Mutating an antibody Fv against adrenodoxin-like protein

Target, adrenodoxin-like protein: MKEVTLHFFDKDSNKITVQATVGLSILEIARKFHIPIEGACEGALACSTCHIILEQETYAKLSKPSSEEDDMLDLAFGLTSTSRLGCQVIVTPELNNAIIKLPRCTRNMLI

Starting Fv (numbered sequentially along each chain, with heavy and light residues prefixed H: and L: and target residues unprefixed): VH: EVQLVESGGGLVKPGGSLRLSCAASGFTLSDALSNWVRQAPGKGLEWVGRIKRKIRSQPTDYAAPVKGRFTISRDDSKNTLYLQMNSLKSEDTAVYYCTTLVDDIEREERKNYWGQGTLVTVSS VL: QSVLTQPPSVSGAPGQRVTISCTGSSSYNFGRNIVYWYQQLPGTAPKLIIYGSNIRPSGVPDRFSASKSGPSASLAITGLQAEDEADYYCQSIPIGRGRPSVFGTGTKVTVL

Here is the predicted structure of the unmutated complex.
């Protein structure tokens, strides 16, 4: 499967459905389709502005976050039990029809 | 109404132990970034240690003067933060504060709460 | 263990601008650390007035602002008022486990 369907919900709960290339990060997909995700550090694990919130079922399908991702998530505003950094989540065929919520706000605590 | 209430301070001899408690109300402590901070009489603030929010890992970190002697823990069922202090020294004499950072999603703001402090005196 | 040095005191007349420096050793760099600022009125617990890069909690006037560069961070108070008379502390909060946080030495602000 070369592409999967992803359903993004922005901060205002508007649904944006895209066909996502397997192997790209969620941040890369969001940028390709102009989905409003900040990603201030461009995926360098130096900020939490690519914070995304997943459904429990989707979250359970992912590999565990690295310790570096967990440390950066500690800075995320509005952290949930299913939070990830979108630059660290790679699209796989198992994510077909996954729902990805953007948090209501992000704050770049580093700048 | 949000409150943090420290307790367990008192007079103790060098080499002794105390356990401080910080009871939280009005918010869920496991969702907060939590710290212990101390202030010796007439002196400035000194960071003691922290416990991170409940995610898959809840690591603690400590200031060098207390590392190996002090242990921070949290009891989610009692909504209470603890500081276990062992091998106390006279330089540990201070008012001990618990302080938390809590995200207010509706106001899009990170809130900071402090308790009133509890005095620990380490003296012969 | 790093020490963050602040001037012991600063003063100004009502309406003036004061600044409070928070400086590490020449090898110290705030770059990746988060800097918070606290106000402590006599006999009370501290109150957060700046967090993140320069974010004010609700209820903190916009006459408080902050910046950081290299080994130095600064708090500015414009339009100084009598109620601003207090002790002020910076705090460096590093990203990553095993890295301690550090408070500055504290600055007493006196309103003349």
């Amino acid at each position: 499967m070369k592409e999967v369907t992803l359903h993004f919900f922005d901060k205002d709960s508007n649904k944006i459905t895209v066909q996502a290339t397997v192997g790209l990060s969620i941040l890369e997909i969001a940028r390709k389709f102009h989905i409003p995700i900040e990603g201030a550090c461009e995926g360098a694990l130096a900020c939490s502005t690519c914070h995304i919130i997943l459904e429990q079922e989707t979250y359970a399908k992912l590999s565990k976050p690295s310790s570096e991702e967990d440390d950066m998530l500690d800075l995320a505003f509005g952290l949930t039990s299913t939070s990830r950094l979108g630059c660290q989540v790679i699209v796989t065929p198992e994510l077909n029809n996954a729902i990805i919520k953007l948090p209501r706000c992000t704050r770049n605590m580093l700048i | 109404e949000v409150q943090l209430v420290e307790s367990g301070g008192g007079l103790v001899k060098p080499g002794g132990s105390l356990r401080l408690s910080c009871a939280a109300s009005g918010f869920t402590l496991s969702d907060a970034l939590s710290n212990w901070v101390r202030q010796a009489p007439g002196k400035g603030l000194e960071w003691v240690g922290r416990i991170k929010r409940k995610i898959r890992s809840q690591p603690t970190d400590y200031a060098a003067p207390v590392k190996g002697r002090f242990t921070i823990s949290r009891d989610d069922s009692k909504n209470t933060l603890y500081l276990q202090m062992n091998s106390l020294k006279s330089e540990d004499t201070a008012v001990y504060y618990c302080t938390t950072l809590v995200d207010d999603i509706e106001r899009e703001e990170r809130k900071n709460y402090w308790g009133q402090g509890t005095l620990v005196t380490v003296s012969s | 263990q790093s020490v963050l040095t602040q001037p012991p005191s600063v003063s100004g007349a009502p309406g003036q601008r004061v600044t409070i420096s928070c400086t590490g050793s020449s090898s110290y760099n705030f770059g990746r650390n988060i800097v918070y600022w606290y106000q402590q009125l006599p006999g009370t617990a501290p109150k957060l007035i700046i967090y993140g890069s320069n974010i004010r909690p609700s209820g903190v006037p916009d006459r408080f602002s902050a910046s950081k560069s290299g080994p130095s961070a600064s708090l500015a108070i414009t339009g100084l008022q009598a109620e601003d008379e207090a002790d002020y502390y910076c705090q460096s909060i590093p990203i990553g486990r095993g890295r301690p946080s550090v408070f500055g030495t504290g600055t007493k602000v006196t309103v003349l």

All structures and all effects of mutation below come from computational prediction, and none has been measured.

The first mutant, L:R32K in CDR-L1, is predicted to bind about as well as the starting design, which serves as the reference. The arginine only grazes target Leu110, and the lysine grazes Ala46 and Leu110. The positive charge is retained and neither side chain is closely engaged, which probably explains the lack of effect. The mutation is not kept.

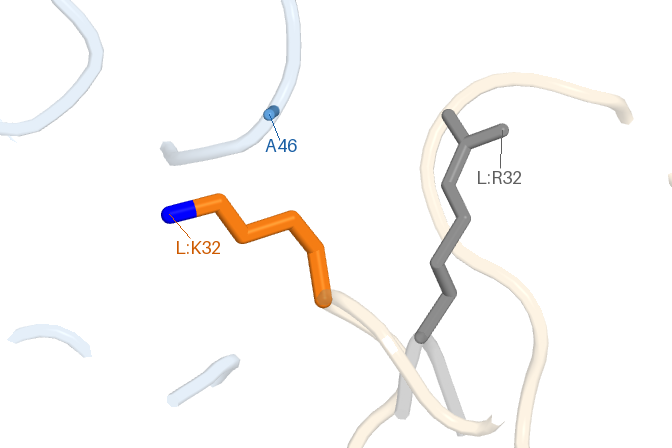
L:R32K beside target Ala46, with the old side chain in gray, the new one in orange and the target in blue. Only one of the repeated predictions is pictured each time, with dashes for its possible hydrogen bonds; the text counts only contacts that most of the models share.

L:I34M, also in CDR-L1, is computed to be neutral. Isoleucine rests against target Leu75 and Met109, and methionine does the same. This nonpolar patch seems to accept either a branched side chain or a longer, flexible one. The reference is unchanged.

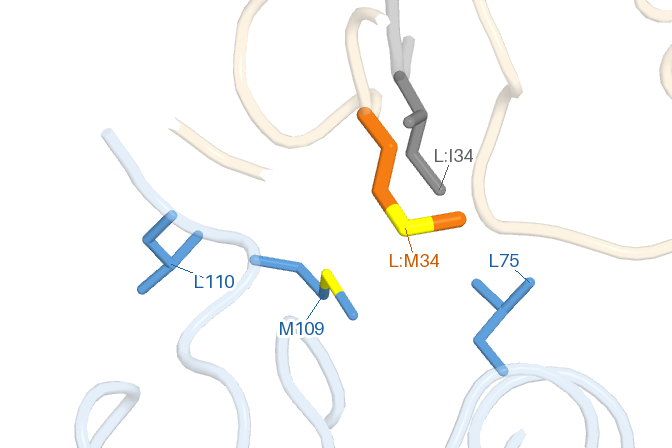
L:I34M with target Leu75, Met109 and Leu110.

For H:D104Y in CDR-H3, the predicted effect is negligible. Aspartate and tyrosine both just brush target Phe77, so the new ring finds no substantial aromatic contact. Elsewhere H:Ile105 gains packing against Gly78, while L:Tyr51 loses its contact with Met109 and L:Ile95 its contact with Leu75. H:Asp104 stays.

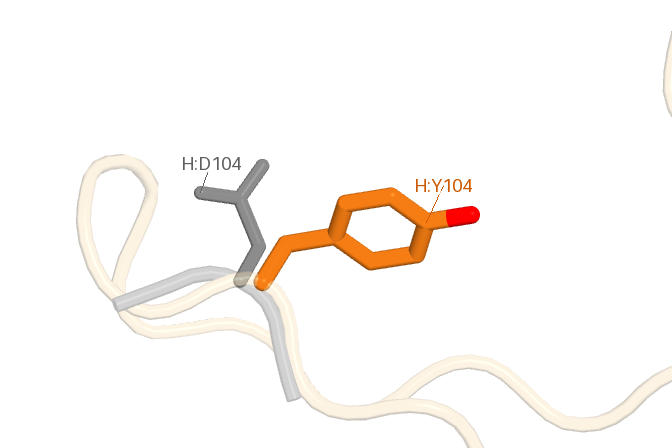
H:D104Y, with no target residue near enough to be drawn.

The CDR-H2 double mutant H:K52R + H:I55V is predicted to bind more tightly than the reference. H:Lys52 forms salt bridges with Asp71 and Asp74 on an acidic target helix. Arginine keeps the salt bridge and packing at Asp74 but gives up Asp71. At H:55, isoleucine lies against Leu79, whereas the smaller valine meets both Leu79 and Thr80.

The shorter side chain may fit this target loop more closely, and arginine's broad guanidinium group is a natural partner for a carboxylate. Neither mutation is tested alone, so the credit belongs to the pair. This mutant becomes the reference.

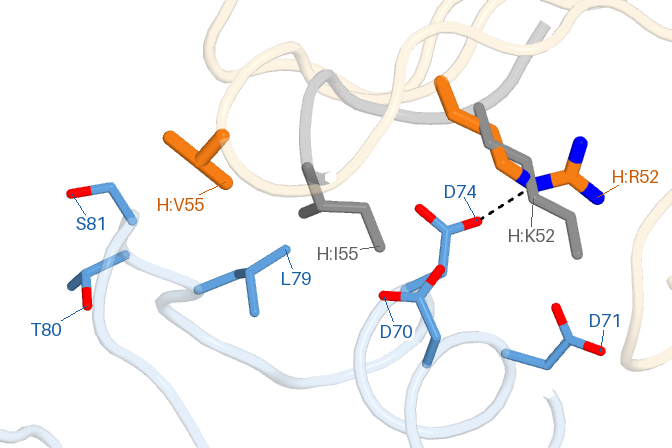
H:K52R + H:I55V among target Asp70, Asp71, Asp74, Leu79, Thr80 and Ser81.

H:R110N + L:R32F + L:G96E, spanning CDR-H3, CDR-L1 and CDR-L3, is a poorer predicted binder. H:Arg110 hydrogen bonds to the backbone of target Leu75 and Ala76 and lies against Met109, while the shorter asparagine only skims Leu75, Arg107 and Met109. L:Phe32 settles against Ala44, Ala46 and Leu110, where arginine makes only glancing contacts. L:Gly96 sits at the edge of Asp71, and its replacement has no consistent partner.

The binder also shifts on the target. H:Leu33 meets Asp74, H:Arg50 pairs with Asp71 and H:Arg56 bonds to the Thr80 backbone, but L:Ile95 leaves Leu75 and Leu110, and L:Arg97 loses its salt bridge to Asp71. A glutamate near the acidic helix could be repelled, although the three effects cannot be separated. All three mutations are dropped.

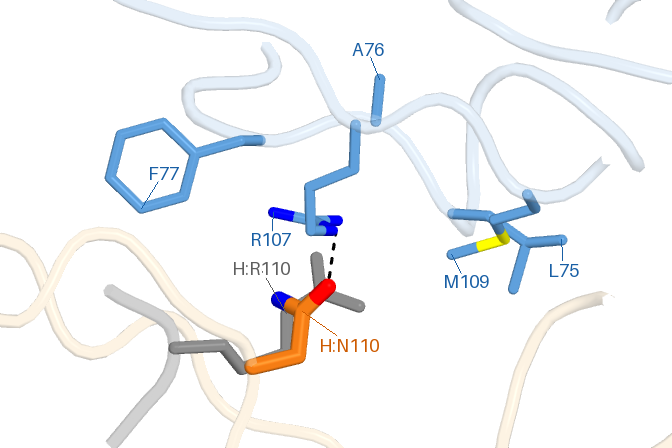
H:R110N with target Leu75, Ala76, Phe77, Arg107 and Met109.

H:D103W + L:G52A, in CDR-H3 and CDR-L2, is computed to be strongly unfavorable. In the reference, H:Asp103 lies against target Phe77 and hydrogen bonds to the Gly78 backbone, and L:Gly52 lightly touches Met109 and Ile111. The mutant cannot be placed reliably on the target, so its contacts are unknown. Tryptophan is much larger than aspartate and cannot accept a hydrogen bond as a carboxylate does, and alanine adds a methyl group where room may be scarce. Either could be responsible, and neither is kept.

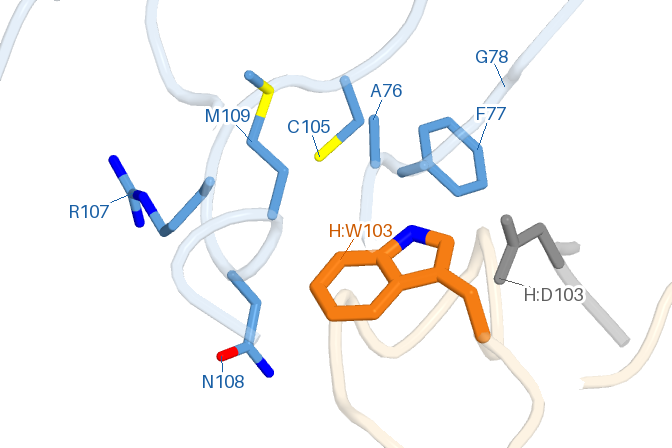
H:D103W with nearby target residues including Phe77, Gly78 and Arg107.

H:I105F + L:I34F + L:R97T, in CDR-H3, CDR-L1 and CDR-L3, is expected to be a much weaker binder. Before mutation, H:Ile105 contacts target Phe77 and Arg104, L:Ile34 sits among Leu75, Met109 and Leu110, and L:Arg97 forms a salt bridge with Asp71. No dependable binding arrangement emerges afterward. Rigid rings may not fit where the isoleucines do, and threonine cannot supply the positive charge, but the share of each is unknown. The reference stands.

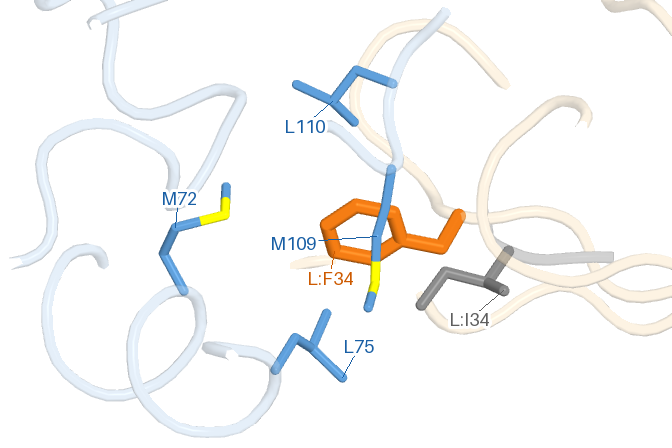
L:I34F with target Met72, Leu75, Met109 and Leu110.

The predicted effect of H:R53I + H:I105L + L:G52R is strongly negative. H:Arg53, in CDR-H2, hydrogen bonds to the backbone of target Asp74 and Ala76 and leans on Leu79. An isoleucine side chain cannot make those bonds. Leucine at H:105 changes the shape presented to Phe77 and Arg104, and arginine at L:52 brings bulk and charge to a spot beside nonpolar Met109 and Ile111. These remain possible causes only, since the mutant's placement is too uncertain to inspect. It is set aside.

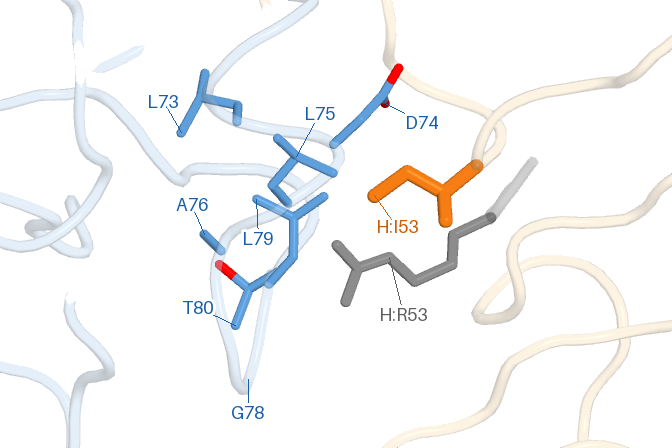
H:R53I with nearby target residues including Asp74, Ala76 and Leu79.

H:R110T + L:G31D + L:I34M is a better predicted binder. Threonine at H:110 gives up arginine's backbone bonds to target Leu75 and Ala76 and its packing against Met109, and hydrogen bonds to Arg107 instead. In CDR-L1, L:Asp31 grazes Leu110 where glycine has no regular contact, and L:Met34 keeps Leu75 and Met109 but loses Leu110. Elsewhere in CDR-H3, H:Ile105 gains a hydrogen bond from its backbone to Arg104, and H:Glu108 gains a salt bridge with the same residue.

Threonine may help CDR-H3 settle against the target's arginines. Removing the charge is evidently no guarantee, since the mutant containing H:R110N also removes it. L:I34M alone is neutral in the starting design, which points toward the other two mutations without isolating either. All three enter the reference.

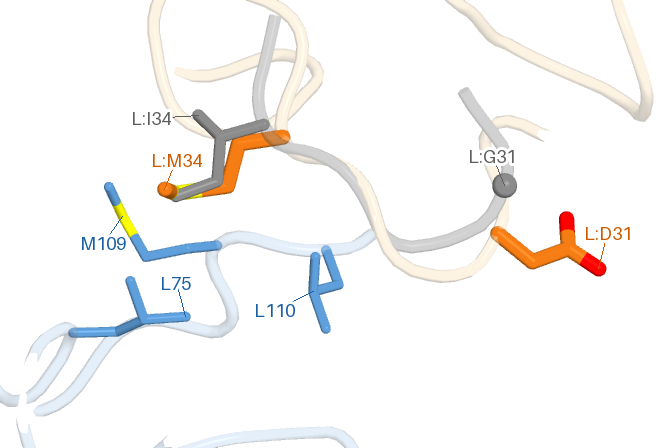
L:I34M + L:G31D with target Leu75, Met109 and Leu110.

H:L101E, in CDR-H3, is computed to be favorable. Neither leucine nor glutamate makes a lasting contact with the target, and the only change elsewhere is that H:Arg53 loses its bond to the Ala76 backbone. The contacts do not explain the gain. The mutation is carried forward in the new reference.

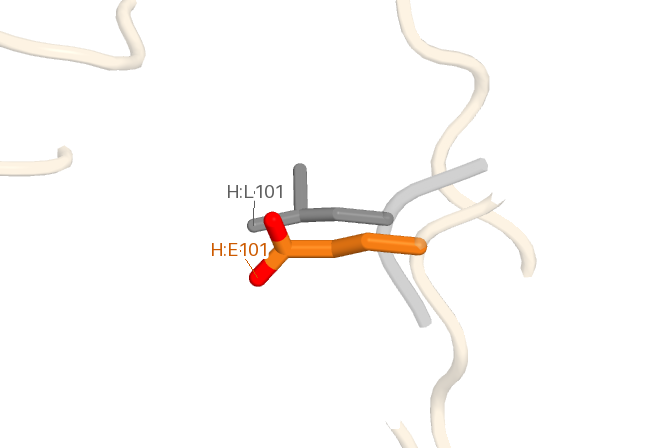
H:L101E, with no target residue close enough to appear.

L:S53A, in CDR-L2, leaves predicted binding about the same. Serine hydrogen bonds to the backbone of target Met109 and rests against Ile111. Alanine bonds to Met109 backbone to backbone and contacts both Leu110 and Ile111, while L:Ile55 loses its packing against Arg107. The hydroxyl appears dispensable, but with no gain the reference keeps serine.

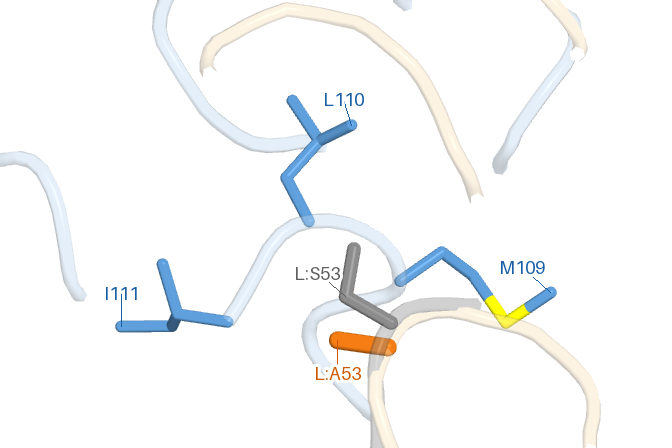
L:S53A with target Met109, Leu110 and Ile111.

L:D31I is an equivalent predicted binder. Aspartate and isoleucine each just reach target Leu110. That such different side chains fare alike suggests a peripheral position where the negative charge matters little. L:Asp31 is retained.

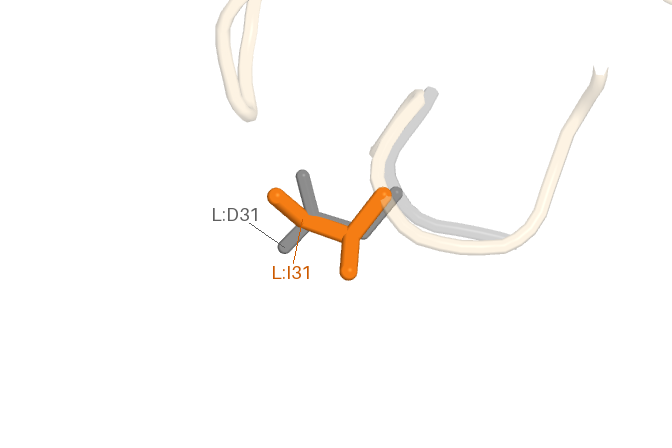
L:D31I, with no target residue within drawing range.

With L:G96K in CDR-L3, the predicted effect is neutral. Lysine might seem a good partner for nearby target Asp71, but like glycine it makes only a glancing contact, and no salt bridge forms. The reference does not change.

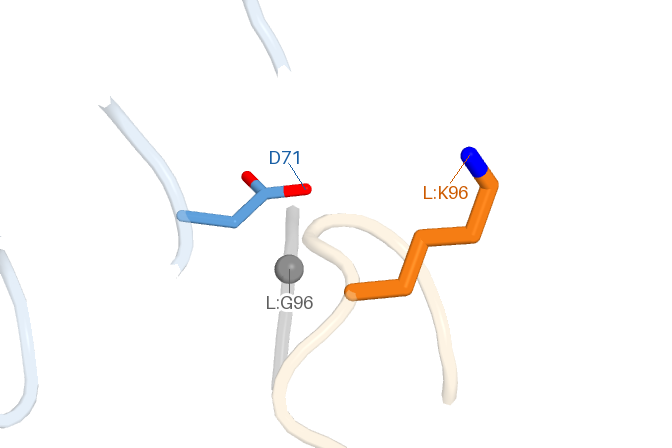
L:G96K beside target Asp71.

L:G96R is expected to bind about as well as the reference. Arginine also merely brushes target Asp71, although the backbone of neighboring L:Arg97 gains a hydrogen bond to that residue. The position seems to tolerate long basic side chains without profiting from them, and glycine stays.

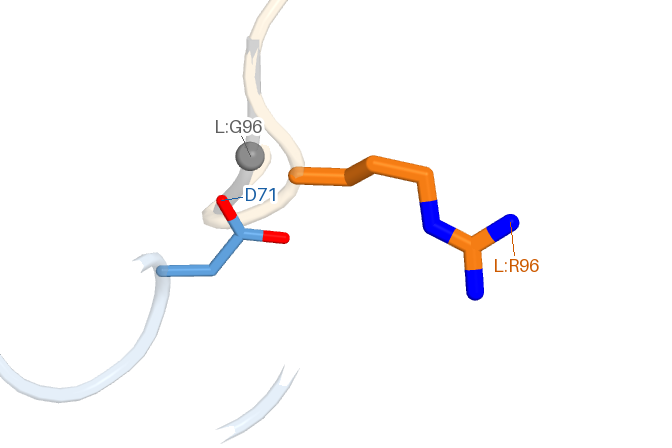
L:G96R beside target Asp71.

H:D103I + L:I55A is predicted to bind far more weakly. In the current reference, H:Asp103 forms a salt bridge with target Arg107 as well as contacting Phe77 and bonding to the Gly78 backbone. L:Ile55, in CDR-L2, also lies against Arg107. The mutant has no trustworthy bound structure, but isoleucine cannot replace the carboxylate's polar bonds and alanine offers less surface for packing. Both mutations may therefore loosen the hold on Arg107, and both are discarded.

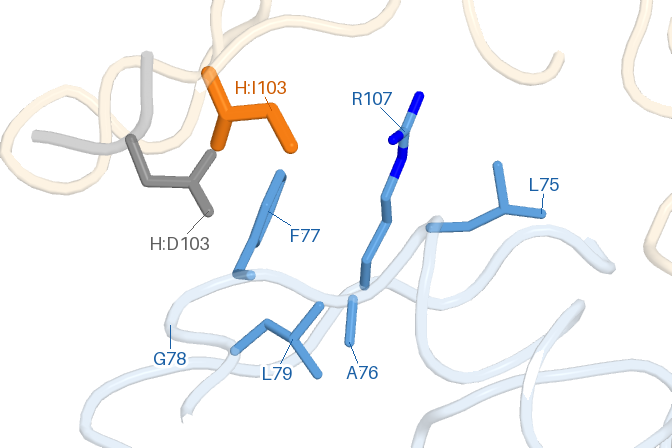
H:D103I with nearby target residues including Phe77, Gly78 and Arg107.

L:S53T is computed to make little difference. Threonine reproduces serine's hydrogen bond to the target Met109 backbone and its contact with Ile111. The extra methyl group apparently fits but finds no new partner, and it is not adopted.

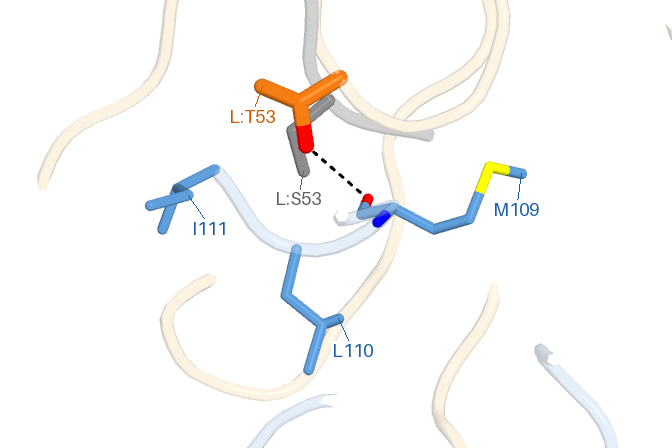
L:S53T with target Met109, Leu110 and Ile111.

H:I105P + L:G52F is a much poorer predicted binder. Proline keeps the backbone hydrogen bond from H:105 to target Arg104 but loses isoleucine's packing against Phe77. Phenylalanine at L:52 presses on Arg107 and Met109, where glycine only grazes Met109. Its neighbors lose their contacts: L:Tyr51 leaves Met109, and L:Ser53 loses both its bond to Met109 and its packing against Ile111.

H:Arg52 packing against Asp74 and a restored bond from H:Arg53 to the Ala76 backbone do not compensate. The ring may wedge CDR-L2 away from the target's C-terminal tail, and the lost Phe77 contact may be costly too. Neither mutation is kept.

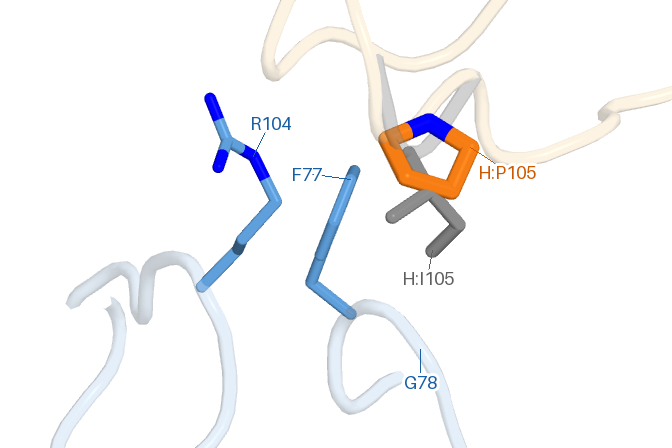
H:I105P with target Phe77, Gly78 and Arg104.

The best design overall carries H:K52R + H:I55V + H:L101E + H:R110T + L:G31D + L:I34M. It is a far better predicted binder than the starting Fv, though its interface is modelled with only moderate confidence.

Final sequence: VH: EVQLVESGGGLVKPGGSLRLSCAASGFTLSDALSNWVRQAPGKGLEWVGRIRRKVRSQPTDYAAPVKGRFTISRDDSKNTLYLQMNSLKSEDTAVYYCTTEVDDIEREETKNYWGQGTLVTVSS VL: QSVLTQPPSVSGAPGQRVTISCTGSSSYNFDRNMVYWYQQLPGTAPKLIIYGSNIRPSGVPDRFSASKSGPSASLAITGLQAEDEADYYCQSIPIGRGRPSVFGTGTKVTVL

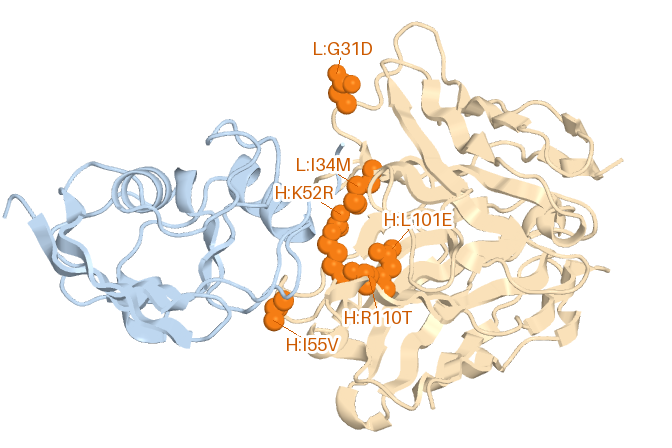
The whole final complex, with the target in pale blue, the binder in pale orange and the side chains that differ from the start as orange spheres.

Against this target, the predictions favor basic side chains facing the acidic helix. H:Arg52, H:Arg53 and H:Arg56 pair with Asp74, and H:Arg56 and L:Arg97 pair with Asp70. Opposite the target's Arg104 and Arg107 they favor an acidic and polar CDR-H3, with salt bridges from H:Asp103 and H:Glu108 and a hydrogen bond from H:Thr110. Glutamate is also preferred to leucine at H:101, for reasons the contacts do not reveal.

On the nonpolar surfaces, the predictions mostly favor medium-sized, nonaromatic side chains: H:Val55 on Leu79 and Thr80, H:Ile105 on Phe77, methionine or isoleucine at L:34 on Leu75 and Met109, and L:Ile95 on Met72, Leu75 and Leu110. L:Tyr51 and a small residue at L:53 hold the target's tail. The single mutations tried at L:31, L:32, L:96 and H:104, all on the rim of the interface, have little computed effect.

The predictions argue against hydrophobic replacements for H:Asp103, reshaping H:Ile105, adding a side chain at L:Gly52, and removing the arginines that face the helix. Each of these warnings comes from mutants with several changes, so none is established for one position alone. They are best supported for H:103, H:105 and L:52, where every replacement tried belongs to a much weaker predicted binder.